The target is a fatty acid-binding protein from Gamasina: MSQFIGSWKLTESEKFDDLLSEMGVGFVLRKFAQTATPTVNISQDGDKWKLETVTSLKTSVIEFKMGEEFVEKRLDGNDVRSIMTLEGDKMIQKQFPNEAKKLKEVLITRWVDGSTLHVLAECNKVSSTRKYAKQ

The starting antibody Fv, with VH and VL each numbered sequentially, was: VH: EVQLQQSGAELVRAGSSVKMSCKASGYDFTKSDANWVKQRPGQGLEWIGYILPYLDLVKYNEKFKGKTTLTVDKSSSTAYMQLRSLTSEDSAVYFCARDEANRKYYGFVYWGQGTTLTVSS VL: DIQMTQTTSSLSASLGDRVTISCRASQDISKELNWYQQKPDGTVKLLIYYANKLQSGVPSRFSGSGSGTDYSLTISNLEQEDIATYFCQQFHGLSFTFGGGTKLEIK

Modelled complex:
Amino acid sequence: MSQFIGSWKLTESEKFDDLLSEMGVGFVLRKFAQTATPTVNISQDGDKWKLETVTSLKTSVIEFKMGEEFVEKRLDGNDVRSIMTLEGDKMIQKQFPNEAKKLKEVLITRWVDGSTLHVLAECNKVSSTRKYAKQ
Amino acid sequence: EVQLQQSGAELVRAGSSVKMSCKASGYDFTKSDANWVKQRPGQGLEWIGYILPYLDLVKYNEKFKGKTTLTVDKSSSTAYMQLRSLTSEDSAVYFCARDEANRKYYGFVYWGQGTTLTVSS
Amino acid sequence: DIQMTQTTSSLSASLGDRVTISCRASQDISKELNWYQQKPDGTVKLLIYYANKLQSGVPSRFSGSGSGTDYSLTISNLEQEDIATYFCQQFHGLSFTFGGGTKLEIK
């Protein structure tokens, strides 16, 4: 059983608005994000993974296989090429840049420490850390 | 160059509906919310609502809920506002306005030229 | 909804004067406030955002200040082209309400 599998509720968020701004996310959606306390549900069926983000406003679902590119539909309405990999005890998500649409590369590193899911997101020289408690 | 081009003046009968448009050019239409603002003759600015073009997410000023419907056509970079059950109180100039999405702070940087609506009995 | 109040609806001043226009919010809006200028021809422009930041292309004689519930727009050295109506707007909540406006006239 992967340590990532479970239901995770947001408890701490640092610099998330700055990160979303660097990613080009509009103000209104960033304002909604400031008040959200999402639950992230991570599950696996064979080699297929599912990461579901549940908020009072909207539910986002991404499904993927490790090491295989997929098209990720971001909550800001952009479709981005993404890949998810496992590197040691860390889950690494890369969203590839797209210069034509002015989309920047985003790197998201997830790891579990006890009952806490840590999420580090980086875009350009801006980073954000978020923590989720296991439910 | 960013431009918000609004549809032309409308003269309509009380009780009917009208749909006006705001076409964006020189700007990625999906980057920010599209806002609508009402101004009656000699009166101030009233915020009507916004729509996020990349989501079906709409927020209305409560005063205009039930009166208005905001929509978008992403393929033509056009936002629409429909007003229903028109009365003389709806006679006004209507502006579309948008934020400049690539900065941290919010403000209506881009304004359309306005659409004058006259409601006749 | 957050209510925005501009108690002075009309203001007369002389060329060269320093003019201050006030705006009050019904709650703390954490500097999430804009100022707009509407010229007599109906054209609207953003002047000040986030309470005190000057929009690109706006003359430096315009400035904004305030925090909490109380905000002001100051025009130093008033010029003829500053004849306009000035509106504050909050963007703290999810509804982006305007103040009632202050019409500025030259004596």
């Amino acid at each position: 059983m992967s340590q990532f599998i479970g239901s995770w509720k947001l408890t701490e968020s640092e610099k998330f608005d700055d990160l979303l701004s660097e990613m080009g996310v509009g103000f209104v959606l960033r304002k909604f994000a400031q008040t959200a306390t999402p639950t992230v549900n991570i599950s696996q069926d064979g080699d297929k993974w599912k990461l579901e983000t549940v908020t009072s406003l909207k539910t986002s679902v991404i499904e993927f296989k490790m090491g295989e590119e997929f098209v990720e539909k971001r909550l800001d309405g952009n479709d981005v090429r993404s890949i998810m990999t496992l590197e040691g005890d860390k889950m690494i998500q890369k969203q590839f840049p797209n210069e034509a649409k002015k989309l920047k590369e985003v790197l998201i590193t997830r790891w579990v420490d006890g009952s806490t899911l840590h999420v580090l997101a980086e875009c350009n020289k801006v980073s954000s850390t978020r923590k989720y408690a296991k439910q | 160059e960013v431009q918000l081009q609004q549809s032309g003046a409308e003269l309509v009968r009380a009780g009917s509906s009208v749909k006006m448009s705001c076409k964006a050019s020189g700007y990625d239409f999906t980057k920010s919310d599209a806002n609508w603002v009402k101004q009656r003759p000699g009166q101030g600015l009233e915020w009507i609502g916004y729509i996020l073009p990349y989501l079906d997410l709409v927020k209305y000023n409560e005063k205009f809920k039930g009166k208005t419907t905001l929509t978008v056509d992403k393929s033509s970079s056009t936002a629409y506002m429909q007003l229903r059950s028109l009365t003389s109180e709806d006679s006004a100039v209507y502006f579309c306005a948008r934020d400049e999405a690539n900065r941290k702070y919010y403000g209506f940087v881009y304004w359309g030229q306005g659409t004058t609506l006259t409601v006749s009995s | 909804d957050i209510q925005m109040t501009q108690t002075t609806s009309s203001l007369s001043a002389s060329l060269g004067d320093r003019v201050t226009i006030s705006c009050r919010a019904s709650q703390d809006i954490s500097k999430e406030l804009n100022w707009y200028q509407q010229k007599p021809d109906g054209t609207v422009k953003l002047l000040i955002y986030y309470a005190n930041k000057l929009q690109s292309g706006v003359p430096s004689r315009f400035s904004g200040s305030g925090s909490g519930t109380d905000y002001s727009l100051t025009i130093s050295n008033l010029e003829q082209e500053d004849i306009a109506t000035y509106f504050c707007q909050q963007f703290h909540g999810l509804s982006f309400t305007f103040g009632g406006g202050t019409k500025l006239e030259i004596k």

Every structure, and every verdict on whether an edit helped binding, was computed rather than measured.

The first candidate combined VH Y54R in CDR-H2 with VL F91R in CDR-L3. The tyrosine had rested against target D76 and G77, and the phenylalanine against F27 (residues without VH or VL are the target's). It seemed that the pair left predicted affinity far lower. VH R54 hydrogen-bonded to N78 and the D76 backbone, while VL R91 stayed against F27. A charge beside that hydrophobic ring may have been costly, though neither edit was tested alone.

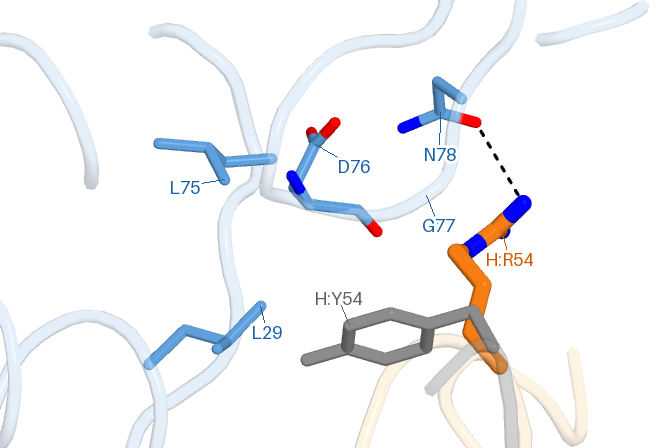
VH Y54R near target D76, G77 and N78, with the old side chain gray, the new one orange and target residues blue. These views use one predicted model apiece and draw its polar contacts as dashes; the text follows the consensus of the predictions, so the two can differ.

Next came VH L52V, at a CDR-H2 contact with V28, and VH K104R in CDR-H3, where lysine had formed a salt bridge with D18 and a backbone hydrogen bond to R30. Predicted binding remained comparable, so the start stayed the running best. Both replacements preserved the old chemistry and contacts. Arginine added a salt bridge with D17, without evident benefit.

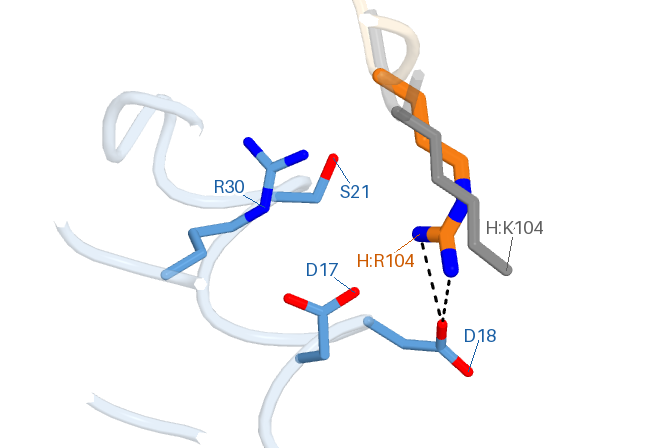
VH K104R with target D17, D18, S21 and R30.

VH Y54W enlarged the ring beside D76 and G77, while VH D99G removed a CDR-H3 side chain that had grazed F27. In the prediction, these edits left binding about as it was, and neither was kept. Tryptophan added a hydrogen bond to the L75 backbone, and glycine made no lasting contact. The aspartate had probably contributed little, unless the effects cancelled.

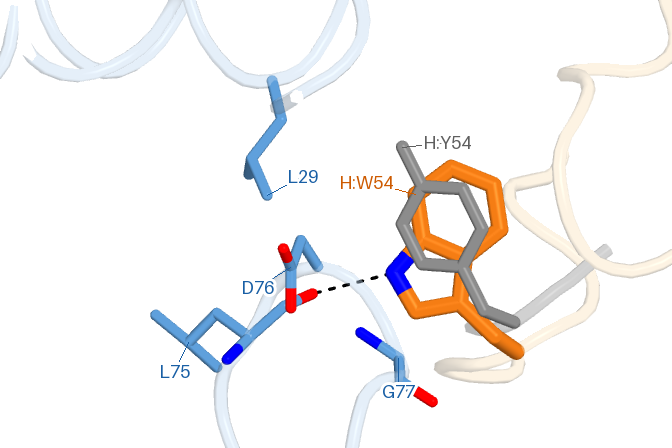
VH Y54W with target L29, L75, D76 and G77.

VH L57Q replaced a CDR-H2 leucine lying against target F32 and L57, and VH D99E lengthened the aspartate near F27. The result was predicted to bind more tightly and became the running best. Glutamine only brushed target L57, but glutamate settled against G26 and F27 and hydrogen-bonded to the F27 backbone. Its extra methylene plausibly supplied the reach, although the gain belonged to the pair.

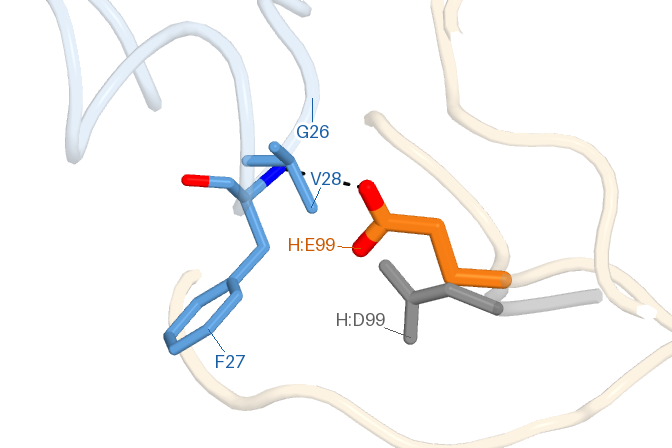
VH D99E with target G26, F27 and V28.

VH L55M altered a CDR-H2 contact with L29 and K58, and VL F91M replaced the ring against F27. It appeared that these edits left modelled affinity much lower. Both methionines kept those neighbours, and VH M55 also reached target L57, but VH E99 lost its bond to the F27 backbone. A flexible chain at VL 91 may have supported F27 less well than a flat ring.

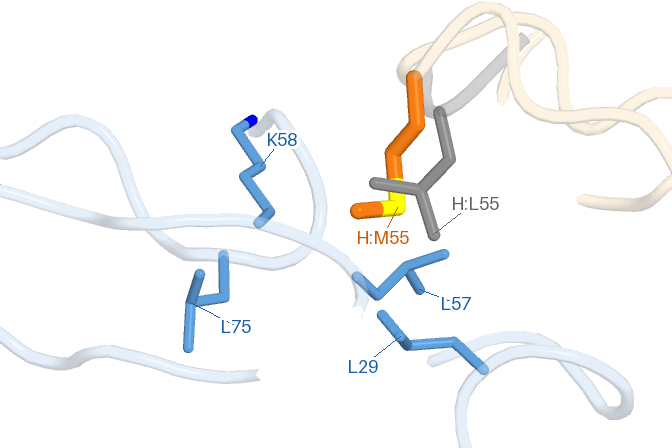
VH L55M with target L29, L57 and K58.

VH K31L changed a CDR-H1 lysine that had skimmed G24, G26 and N78, among others, while VH E99D shortened the glutamate against G26 and F27. Computed binding stayed comparable, and the running best stood. Leucine made only glancing contacts, and aspartate lost the F27 backbone bond. This cautioned against crediting the earlier gain to glutamate alone.

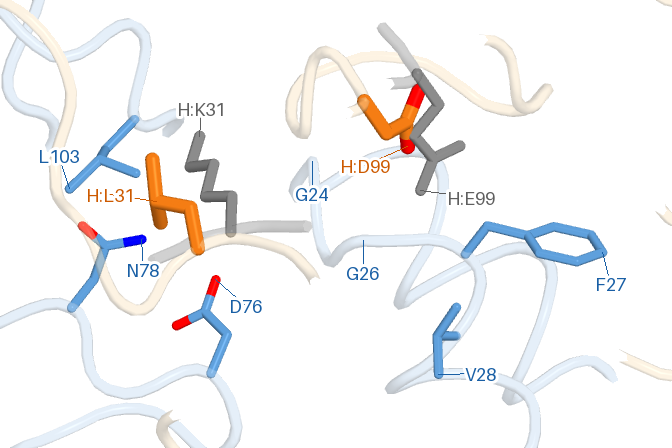
VH K31L and VH E99D with target G26, F27, D76 and N78.

VH S32T added a methyl group to a CDR-H1 serine just touching G26, and VH E99K reversed the charge against G26 and F27. Together, the edits greatly weakened predicted binding. The complex could not be modelled reliably, so there were no new contacts to read. One possible cause was that lysine, unlike glutamate, cannot accept a hydrogen bond with its side chain.

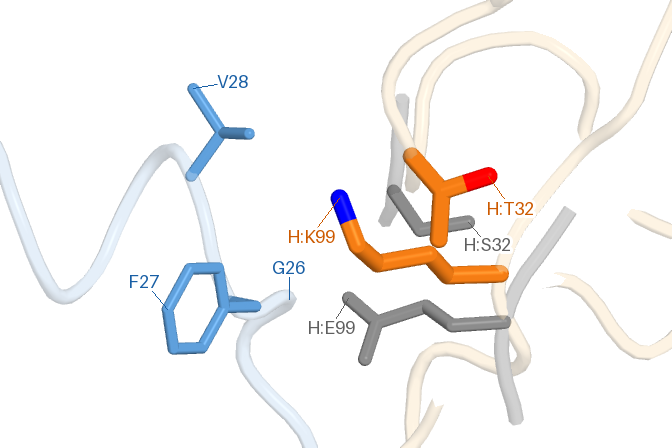
VH E99K and VH S32T with target G26, F27 and V28.

VH Y54W returned, with the tyrosine now touching K58, L75, D76 and G77, alongside VL F96I, at a CDR-L3 ring against F27 and V28. This candidate was predicted to be a looser binder than the running best. Tryptophan again bonded to the L75 backbone, but isoleucine had no stable contact, and VL L94 lost F27 and V28. Since tryptophan had been tolerated earlier, the missing VL ring was the likelier cause.

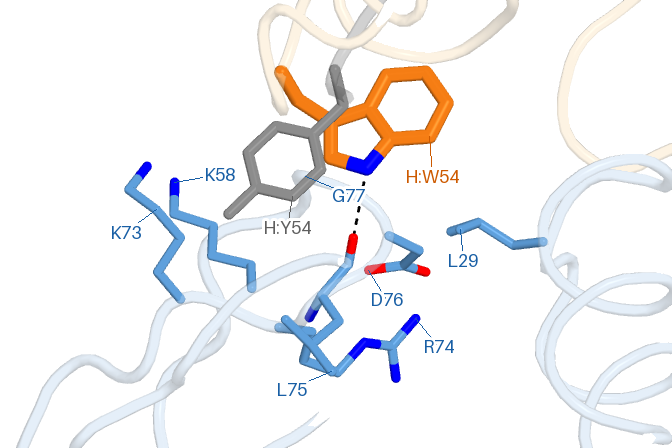
VH Y54W with target L29, K58, L75, D76 and G77.

VH L52M replaced the leucine against V28 and L29, and VH K104Q neutralised the lysine paired with D18. The pair seemed to leave predicted affinity far lower. Methionine held V28 but lost L29, while glutamine kept the backbone bond to R30 without the salt bridge. Losing the charge, which arginine had preserved, may have compounded a poorer hydrophobic fit.

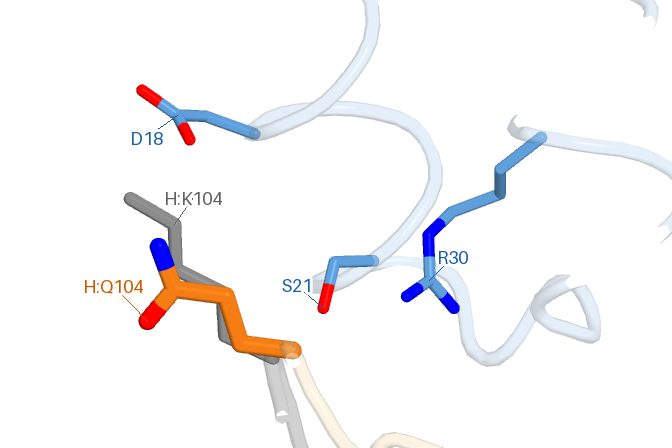
VH K104Q with target D18, S21 and R30.

In CDR-H1, VH D28L removed an aspartate that had brushed N78, and VH D33N changed one lying against V28. Modelled binding deteriorated. Leucine found no steady partner, asparagine stayed against V28, and VL F96 lost touch with F27. These contacts did not clearly explain the decline.

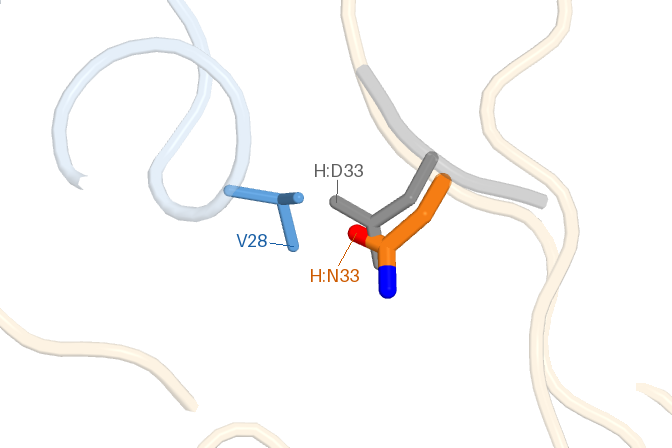
VH D33N with target V28.

VH L52V, at the contact with V28 and L29, was then paired with VH Y106W, at a CDR-H3 ring against F27. By the computation, these edits weakened binding. Both new residues kept the same partners, so the contacts offered no explanation. Valine's earlier tolerance suggested that the bulkier tryptophan fitted less well.

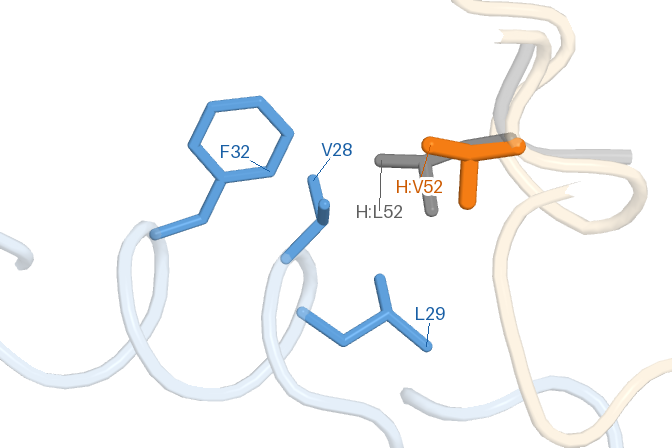
VH L52V with target V28, L29 and F32.

VH Y54L removed the ring spanning K58, L75, D76 and G77, and VH A101V enlarged a CDR-H3 alanine grazing G24, V25 and G26. The candidate was expected to bind about as tightly as the running best and was not kept. Leucine lay against L29 and D76, and valine against G24. An aromatic ring at VH 54 thus looked dispensable.

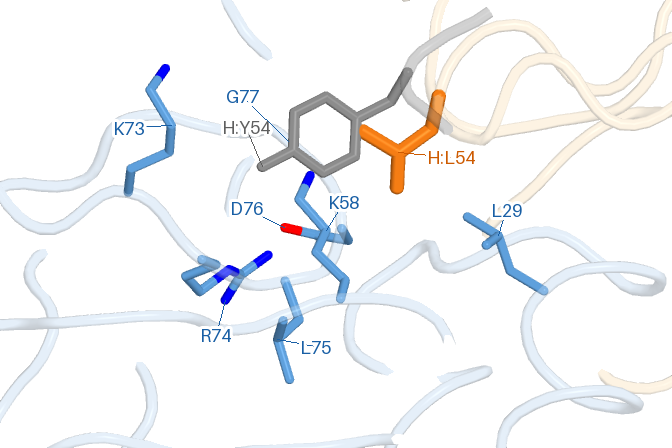
VH Y54L with target L29, K58, L75, D76 and G77.

VH L52S put a small polar residue where leucine had met V28 and L29, and VH R103I changed a CDR-H3 residue whose backbone bonded to S21. It appeared that this left computed affinity much lower. Serine lost steady contact, isoleucine merely brushed R30, and both VH E99's hold on F27 and VL F96's on V28 disappeared. Removing hydrophobic bulk at VH 52 probably loosened the central patch, though the other edit could have contributed.

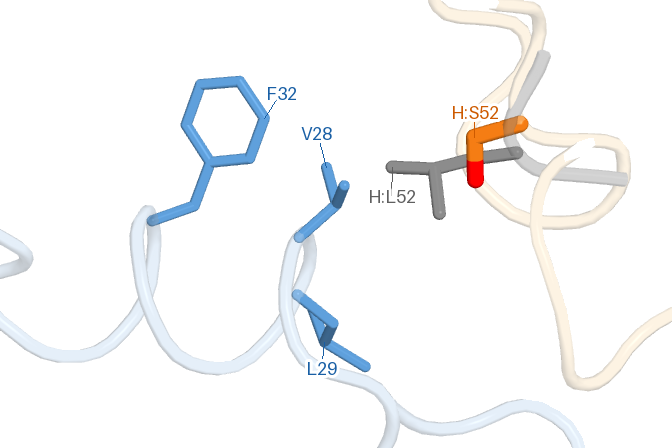
VH L52S with target V28, L29 and F32.

VH D28N turned the aspartate near N78 into an amide, and VH Y54V shrank the residue against K58, L75, D76 and G77. Predicted binding improved, making this the running best. Asparagine hydrogen-bonded to N78, and valine nestled against L29 and D76. An amide can both donate and accept hydrogen bonds, which may have suited this spot better than aspartate or leucine, but its effect was not isolated.

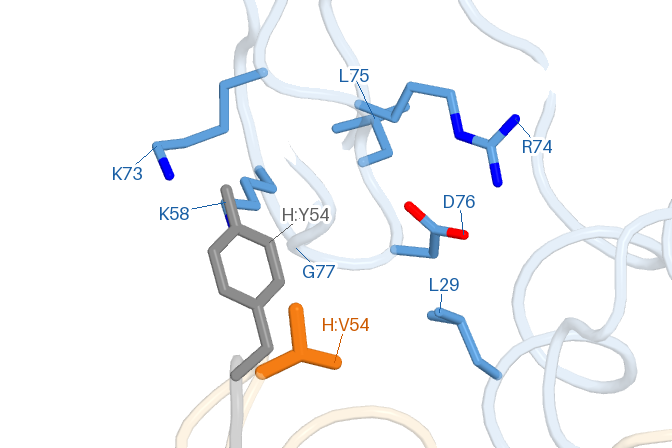
VH Y54V with target L29, K58, L75, D76 and G77.

VH K31G removed the lysine skimming G24, G26 and N78, and VH S32F replaced the serine just touching G26. In the prediction, the edits strengthened binding, and both were kept. Glycine made only light contacts, while phenylalanine lay against G26. Having no side chain, G26 leaves backbone exposed for a ring to cover, and the new glycine may have made room for it.

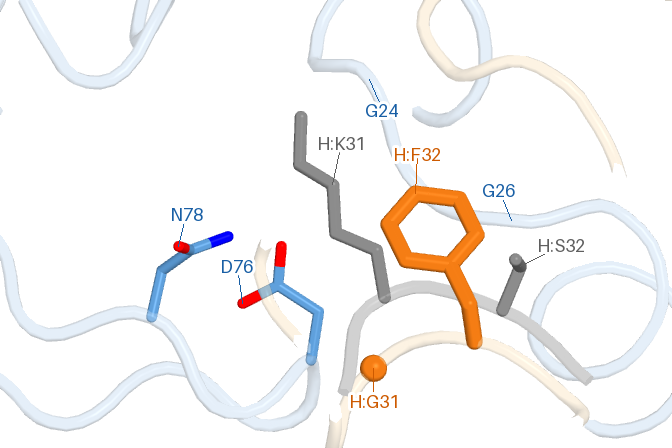
VH K31G and VH S32F with target G24, G26, D76 and N78.

That candidate was the best overall, with a confidently modelled interface and far better predicted binding than the start. It carried the VH edits D28N, K31G, S32F, Y54V, L57Q and D99E: VH: EVQLQQSGAELVRAGSSVKMSCKASGYNFTGFDANWVKQRPGQGLEWIGYILPVLDQVKYNEKFKGKTTLTVDKSSSTAYMQLRSLTSEDSAVYFCAREEANRKYYGFVYWGQGTTLTVSS VL: DIQMTQTTSSLSASLGDRVTISCRASQDISKELNWYQQKPDGTVKLLIYYANKLQSGVPSRFSGSGSGTDYSLTISNLEQEDIATYFCQQFHGLSFTFGGGTKLEIK

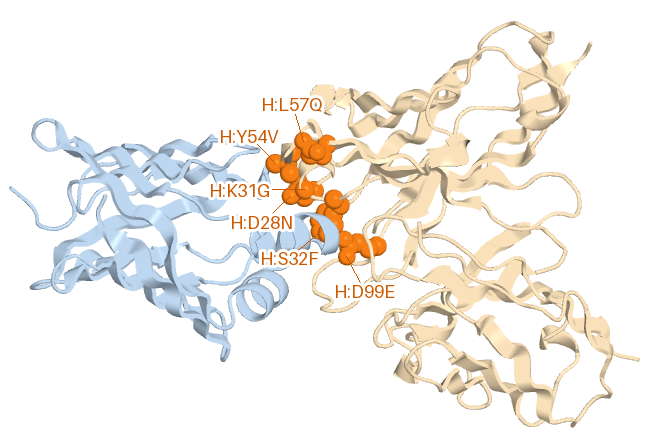
The final complex, with the target pale blue, the binder pale orange and side chains that differ from the start as orange spheres.

The predictions favored a binder that enclosed the target's hydrophobic stretch from G26 to F32. That meant aromatic rings at VL F91 and VH Y106 against F27, VL F96 and VH Y50 against V28, and VH F32 against G26, supported by leucines at VH 52, VH 55 and VL 94. Around this core, they favored a positive charge at VH 104 for D18, an amide at VH 28 for N78 and the D76 backbone, and VH E99 at the F27 backbone together with VH Q57 against target F32. VH 54 accepted hydrophobic side chains of varied size.

Because edits came in pairs, the warnings are inferences. The predictions argued against replacing the VL 91 or VL 96 rings, putting serine or methionine at VH 52, neutralising VH 104, placing lysine at VH 99, enlarging VH 106, or combining leucine at VH 28 with asparagine at VH 33.